# Side-chain replacements in a nanobody designed against a DUF4268 protein

The target is a DUF4268 domain-containing protein from Methanosphaera.

Target sequence: MKLSNVKKSLAHLSLKINTQKKHILTQIWIKNNNELFEYLFTNKETIEEELGFELFWRNKENNKSSTIGIRRNIDSIKKDNWDEYIKWHIDMGEKFNKVFTPIIKEFENEHC

Starting nanobody, numbered sequentially along the chain: QVQLVESGGGLVQAGGSLRLSCAASGYTDGIYLVGWFRQAPGKEREGVAAMLTGNGDTLYADSVKGRFTISRDKGKNTVYLQMDSLKPEDTATYYCAAIEVLSGGRLKHHWGQGTQVTVSS

Computed backbone of the complex, before any changes:
Amino acid sequence: MKLSNVKKSLAHLSLKINTQKKHILTQIWIKNNNELFEYLFTNKETIEEELGFELFWRNKENNKSSTIGIRRNIDSIKKDNWDEYIKWHIDMGEKFNKVFTPIIKEFENEHC
Amino acid sequence: QVQLVESGGGLVQAGGSLRLSCAASGYTDGIYLVGWFRQAPGKEREGVAAMLTGNGDTLYADSVKGRFTISRDKGKNTVYLQMDSLKPEDTATYYCAAIEVLSGGRLKHHWGQGTQVTVSS
């Protein structure tokens, strides 16, 4: 799923499964753009209030990308839960798109 | 209409390899995921490996991670499942699937006919 009218090279949505930590996640992935990350972080409380839940916020550590997202714990090895994972990712993606896209577009207008 | 046709199943000894193919046609813009599910007799169908159509991210069941690889051809009309280091517990009917997201967020599953994989000890 992509962010509406946002360049893919700037930011995009991704679904990940982490079997060692037994979670799935939906995240905004930001390639090498600390200014965008900080712009979004300045809006952290508003973003989380509009979504209705807290997010993880991981800025660059050793490499050039940042991630902002939500995790959900799962018991993935015992059940066919892929429909539930897909529905969750679609629902989260729609919520993220609604909340993040306007802010990312505002950033683009000010910096591009 | 989405149509999915599997091939490549068969009988193989433990430790062996098989490559499944799924020829797909009639894809719509609403197709979110393509991949492979399997079902052994008397058991519930489970996901094996899948690929998100939008960004190419892959999903794997824990039981196959590191042994199975999903891939897609350049034309995106064929999805493959490379199965290495096969175990008797991998014995199942393998189904190609495409999951479509419809208006209102409803999911519609499109299934192939299934291809049998039997792994002998």

All structures and binding outcomes described here are computed predictions, and none comes from an experiment.

## Y32V and L52W

In the starting binder, the first baseline, Y32 of CDR1 rests against target I86 and I90, and L52 of CDR2 against target L15. The variant is a poorer predicted binder. It cannot be placed reliably on the target, so the cause is uncertain: valine may reach too little of the helix, or tryptophan may crowd the strand.

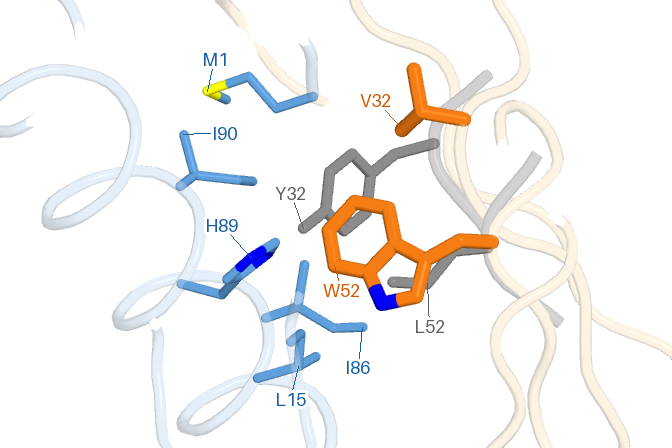
Y32V and L52W overlaid on the baseline pose near target L15, I86 and I90, with old side chains gray, new ones orange and target residues blue. Dashes in these pictures mark polar contacts in a single prediction; the discussion ignores those that don't recur across predictions.

## A50I and L107R

Binder A50 in CDR2 contacts target W82, while L107 in CDR3 lies against target D83, I86 and K87. The modelled interface improves greatly, and this variant becomes the baseline.

I50 still meets W82, and R107 forms a salt bridge with D83 while leaning on K87 and I90. Binder N55 gains a hydrogen bond to the target L15 backbone, although binder F37, L52 and H109 lose their respective contacts with W82, L15 and D83. Charge pairing and fuller coverage of the tryptophan could both contribute.

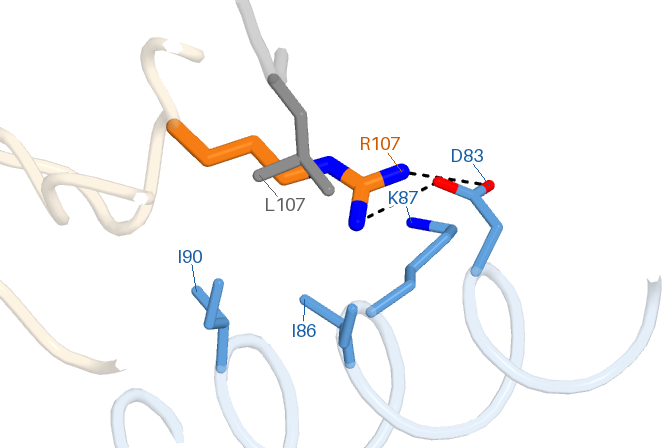
L107R beside target D83, I86, K87 and I90.

## Y32V and G104E

Binder Y32 now touches target L15, I86, H89 and I90 and hydrogen-bonds to H89, whereas G104 in CDR3 only grazes target E94. The predicted effect is strongly negative. No dependable binding geometry emerges. Valine lacks the tyrosine's ring and hydroxyl, and glutamate may be repelled by E94.

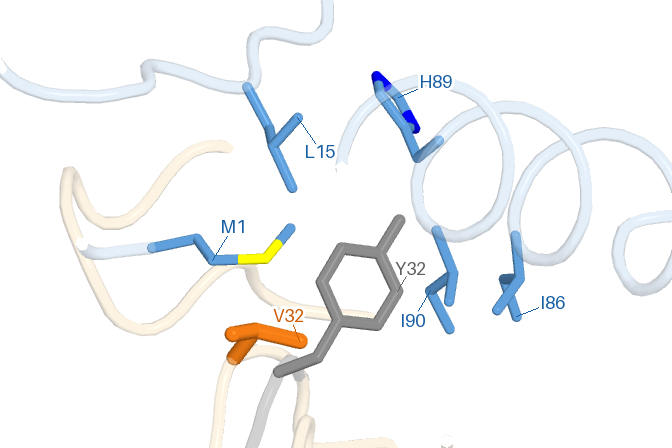
Y32V among target M1, L15, I86, H89 and I90.

## D57S and R107Q

In CDR2, binder D57 contacts target I17 and hydrogen-bonds to its backbone. Binder R107 pairs with target D83 and touches K87 and I90. Replacing both gives a much poorer predicted binder, whose position on the target is unresolved. Neutral glutamine cannot form the salt bridge, and serine may anchor the strand less well.

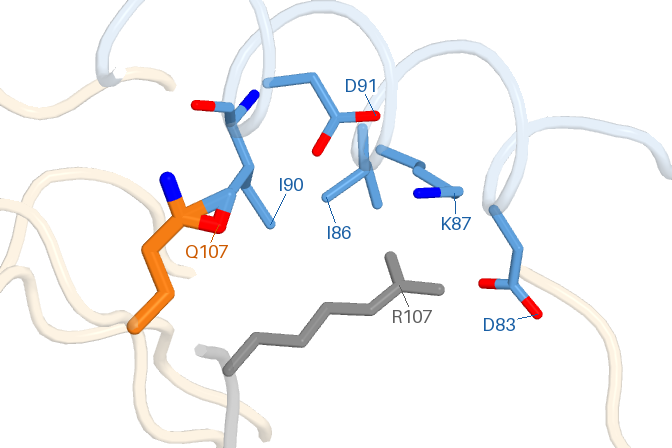
R107Q near target D83, I86, K87 and I90.

## I50L and D57I

Binder I50 sits against target W82, and D57 holds the backbone of target I17. The modelled interface deteriorates sharply, leaving no trustworthy arrangement to inspect. An isoleucine side chain cannot hydrogen-bond, which is a plausible cause, though leucine's different branching may also fit W82 less well.

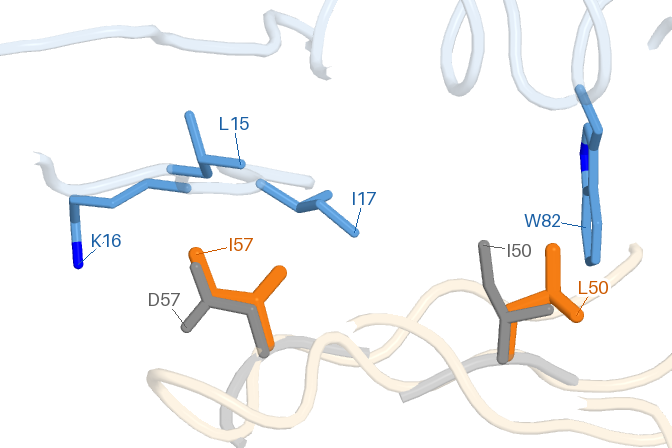
D57I and I50L superimposed on the baseline pose with target K16, I17 and W82.

## N55S and T58P

Binder N55 hydrogen-bonds to the target L15 backbone, and T58, also in CDR2, brushes target I17 and T19. The predicted effect is about neutral, and the baseline is kept. Serine preserves the hydrogen bond and proline stays marginal beside T19, which probably explains the tolerance. Binder Y32 loses contact with target I90, and binder R107 with target K87.

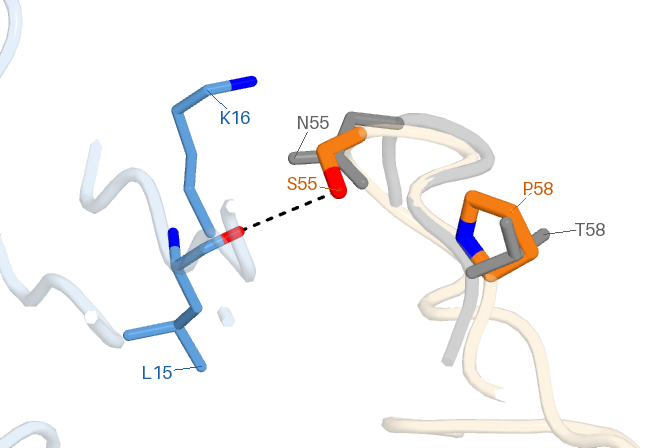
N55S and T58P with target L15 and K16.

## Y32G and T58L

Binder Y32 lies among target L15, I86, H89 and I90, while T58 scarcely reaches target I17 and T19. This variant is a far poorer predicted binder, with no credible docked structure. Because position 58 makes little contact and tolerates proline, removal of the tyrosine side chain is the likelier cause.

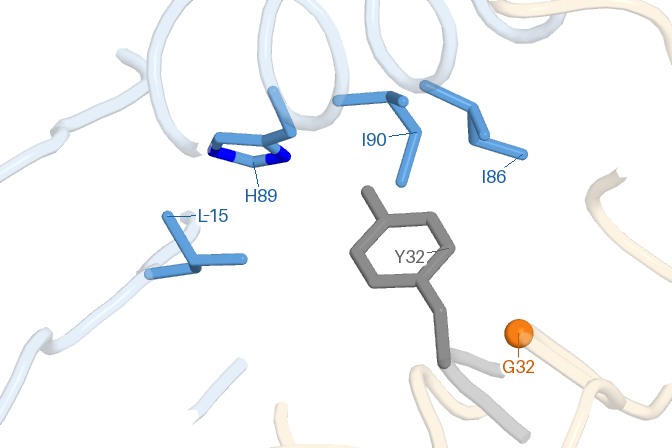
Y32G beside target L15, I86, H89 and I90.

## D57A and I99F

These replacements affect binder D57, bonded to the target I17 backbone, and I99 in CDR3, which touches target I86. Their predicted effect is large and negative. The complex is too uncertain to interpret, but alanine cannot supply the side-chain hydrogen bond, and phenylalanine may be too bulky beside I86.

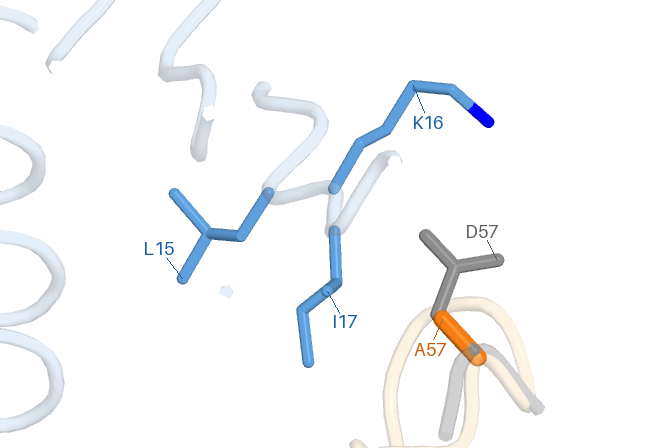
D57A overlaid on the baseline pose next to target L15, K16 and I17.

## L52M and R107K

Binder L52 rests on target K16 and I17, and R107 engages target D83, K87 and I90. The modelled interface deteriorates markedly.

M52 reaches target L15, I17 and H89, and the backbone of binder G105 gains a hydrogen bond to target E94. K107, however, keeps only the I90 contact. The missing salt bridge suggests that positive charge alone does not substitute for arginine's longer, forked side chain, although methionine may share responsibility.

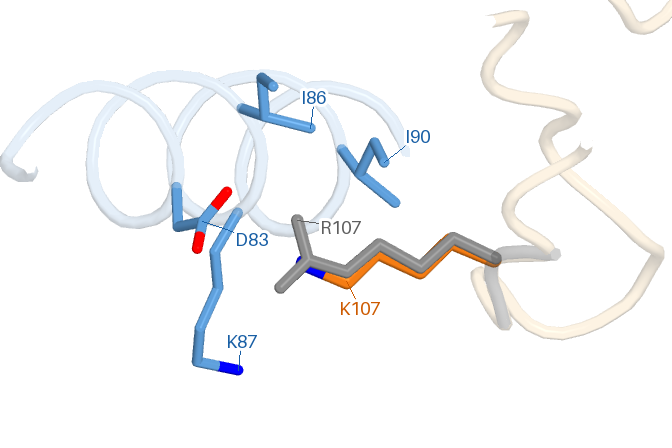
R107K with target D83, I86, K87 and I90.

## D57N and G104R

Binder D57 bonds to the target I17 backbone, and G104 sits at the fringe near target E94. The result is a much poorer predicted binder that adopts no well-defined placement. Asparagine keeps aspartate's size, so the lost charge may matter. Alternatively, CDR3 may need glycine's flexibility at position 104.

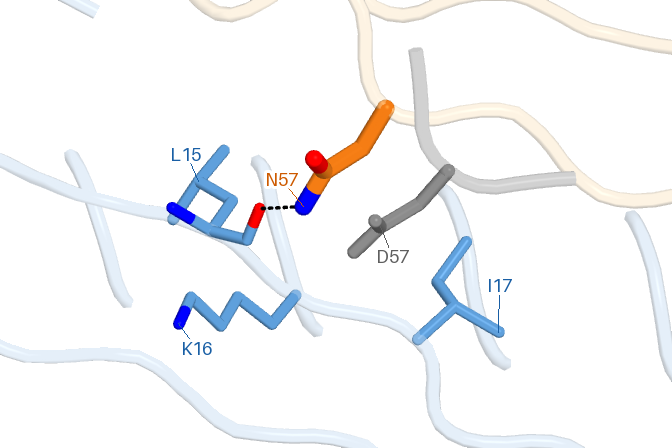
D57N alongside target L15, K16 and I17.

## N55Y and V101F

Binder N55 bonds to the target L15 backbone, and V101 in CDR3 touches target M1 and I90. The predicted effect is positive, and both replacements join the baseline.

Y55 hydrogen-bonds to target S14 and lies along S14 and K16. F101 keeps the valine's partners and adds target L15, I86 and H89. Binder D57 and L59 gain contacts with target K16 and Y85, respectively, while binder Y32, I99 and R107 lose those with I90, I86 and K87. The rings probably cover the strand and helix more fully, but their contributions cannot be separated.

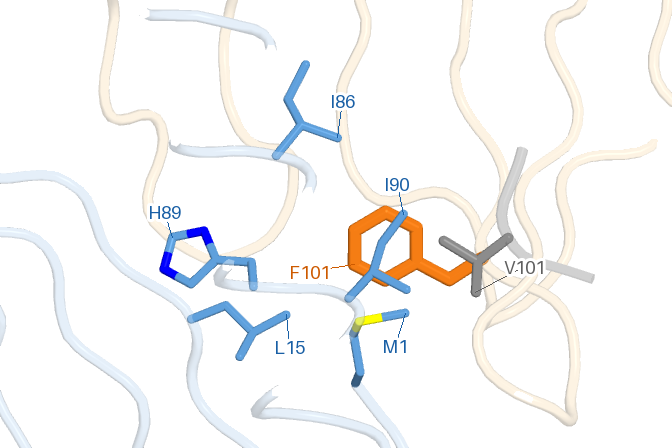
V101F among target M1, L15, I86, H89 and I90.

## D57S and R107L

Binder D57 now touches target K16 as well as bonding to I17, and R107 pairs with target D83 while contacting I86 and I90. The modelled interface deteriorates greatly.

S57 retains the backbone hydrogen bond but loses K16, L107 touches only I90, and binder Y55 no longer bonds to target S14. Loss of the salt bridge, or of negative charge near K16, probably contributes.

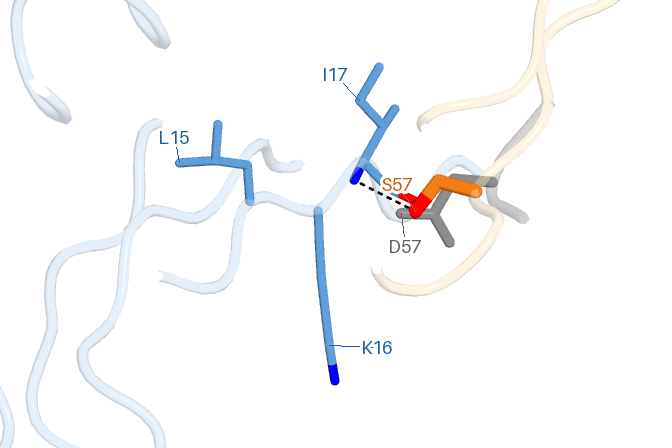
D57S next to target L15, K16 and I17.

## L59Y and F101H

Binder L59 in CDR2 nestles among target I17, I77, W82 and Y85, and F101 spans target M1, L15, I86, H89 and I90. The variant is a far poorer predicted binder, and its orientation is uncertain. Both replacements bring polar groups into largely nonpolar surroundings, and tyrosine may also overfill the leucine's space.

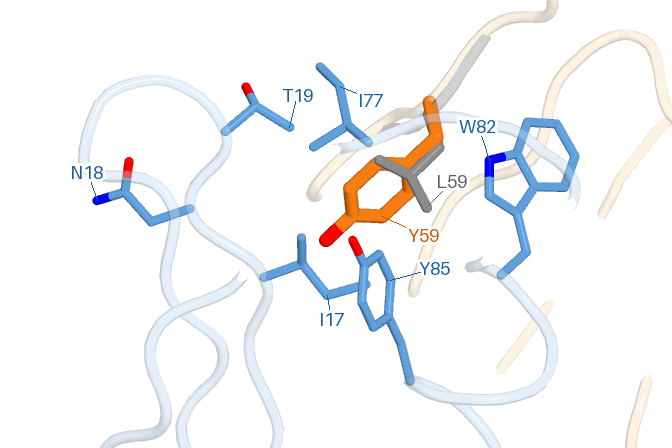
L59Y superimposed on the baseline pose among target I17, I77, W82 and Y85.

## Y32L and G105L

Binder Y32 contacts target L15 and I86 and bonds to H89, while G105 in CDR3 skims target I90 and E94. A strongly negative predicted effect follows, without a reliable model of the complex. Leucine may be an inadequate substitute for the ring and hydroxyl, or may strain the loop at position 105.

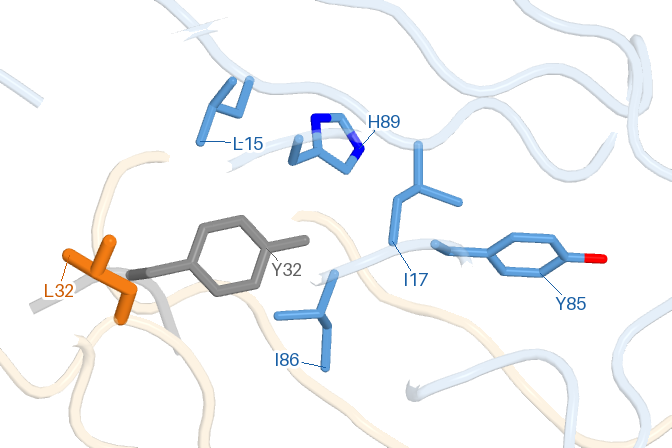
Y32L near target L15, Y85, I86 and H89.

## G30L and L52F

Binder G30 in CDR1 hardly meets target M1, and L52 lies over target K16 and I17. Here the modelled interface deteriorates substantially.

L30 finds no stable partner, while F52 touches target I17 and I86. Binder I99 regains I86, but binder F101 loses I86 and H89, and D57 loses K16. The new ring may disturb the fit of its neighbours.

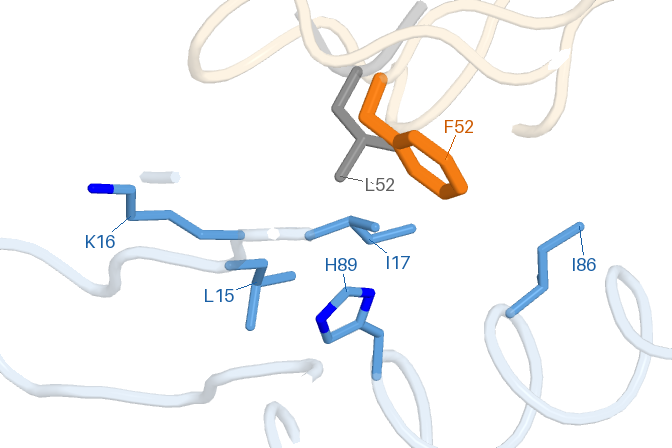
L52F with target L15, K16, I17, I86 and H89.

## G105D and R107Y

Binder G105 lightly touches target I90 and E94, and R107 engages target D83, I86 and I90. The pair yields a much poorer predicted binder.

D105 lies against E94, and Y107 contacts only I90. Binder I99 regains I86, but Y55 loses its bond to target S14, and F101 leaves target I86 and H89. Adjacent negative charges and the absent salt bridge are both plausible causes.

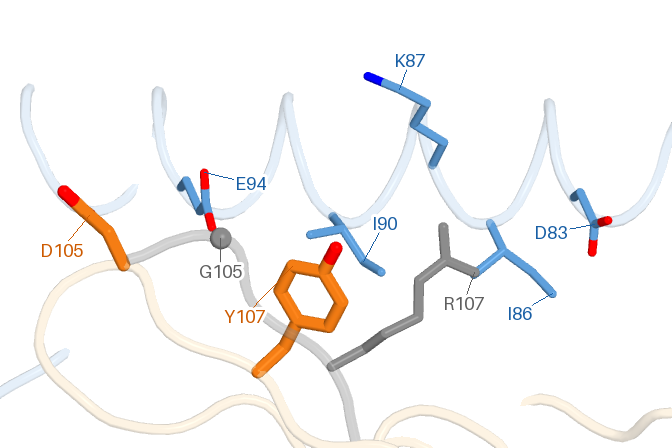
R107Y and G105D near target D83, I90 and E94.

## F101S and G105K

Binder F101 covers target M1, L15, I86, H89 and I90, with G105 on the periphery by I90 and E94. The predicted effect is heavily negative.

S101 only grazes I90, and K105 makes no persistent contact. Binder Y32 picks up M1 and I90, and I99 regains I86, but the salt bridge from binder E46 to target K79 and the bond from binder Y55 to target S14 disappear. Serine probably leaves the hydrophobic patch underfilled.

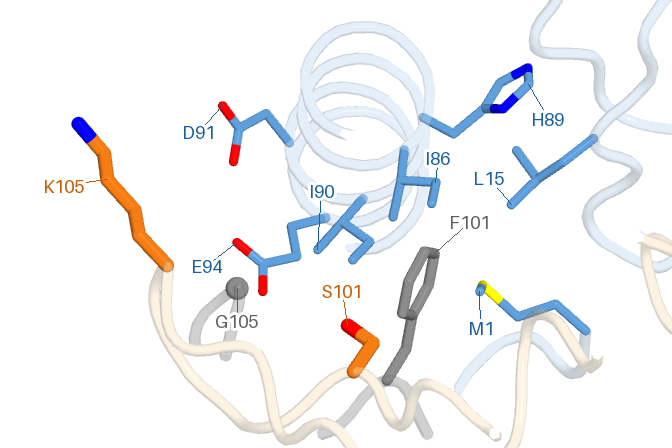
F101S and G105K with target L15, I86, H89, I90 and E94.

## F101L and G105H

Binder F101 links target M1 and L15 to the helix bearing I86, H89 and I90, which G105 just reaches. The modelled interface deteriorates severely, and no convincing binding mode remains. Leucine may not match the ring's broad surface, or histidine may distort the loop.

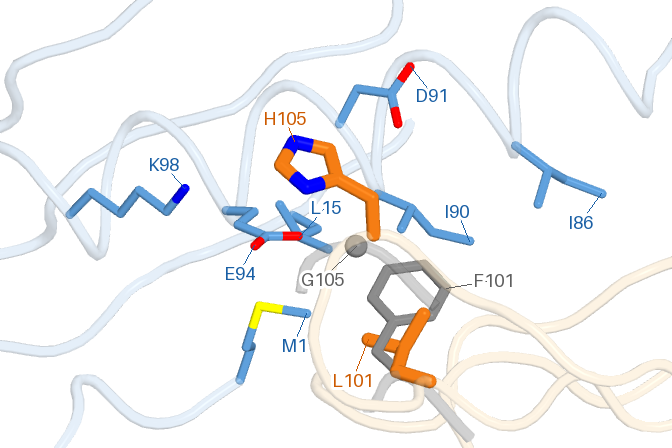
F101L and G105H beside target M1, L15, I86, I90 and E94.

## Y32F and F101Q

Binder Y32 and F101 both contact target L15, I86 and H89, with Y32 hydrogen-bonded to H89. This variant is a far poorer predicted binder, for which contacts cannot be assigned reliably. The missing hydroxyl, a polar amide on the hydrophobic patch, or both could be responsible.

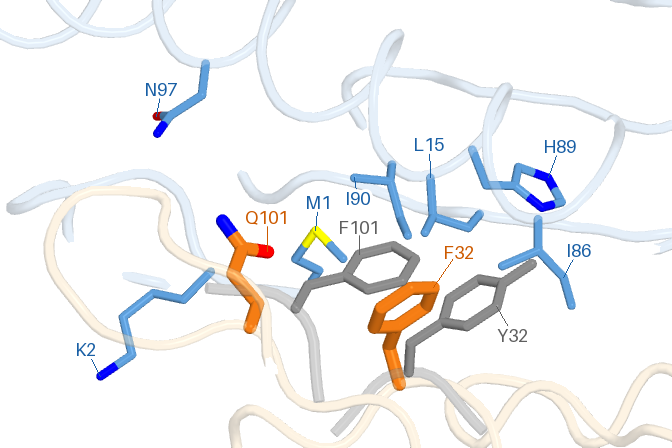
Y32F and F101Q among target M1, L15, I86, H89 and I90.

## The design carrying A50I, N55Y, V101F and L107R

The best design overall is a far better predicted binder than the starting nanobody, and its interface is modelled with moderate confidence.

Final sequence: QVQLVESGGGLVQAGGSLRLSCAASGYTDGIYLVGWFRQAPGKEREGVAIMLTGYGDTLYADSVKGRFTISRDKGKNTVYLQMDSLKPEDTATYYCAAIEFLSGGRRKHHWGQGTQVTVSS

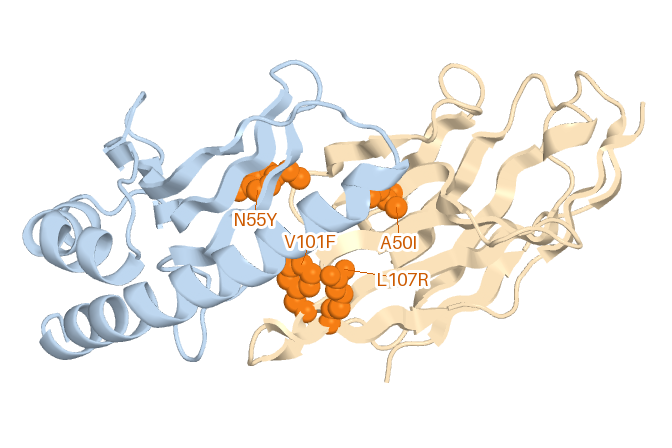
The whole final complex, with the target pale blue, the binder pale orange and side chains that differ from the start as orange spheres.

Because replacements come in pairs, preferences at single positions are inferences. The predictions favor aromatic coverage of target L15, I86 and H89, supplied by binder F101 and the hydrogen-bonding Y32. They also favor arginine at binder position 107 opposite target D83, and aliphatic I50 and L59 around target W82. Along the target strand from S14 to I17, the preferred binder residues are a hydrogen-bonding tyrosine at 55, leucine at 52 and aspartate at 57. Binder L33 and framework E46 also contact the target, at I86 and K79, but remain untested.

The predictions argue against smaller side chains at binder position 32, small or polar ones at 101, removing the charge at 57, and exchanging R107, even for lysine. Variants with bulkier rings at 52, 59 or 99, or with side chains added at G104 or G105, are likewise poorer predicted binders.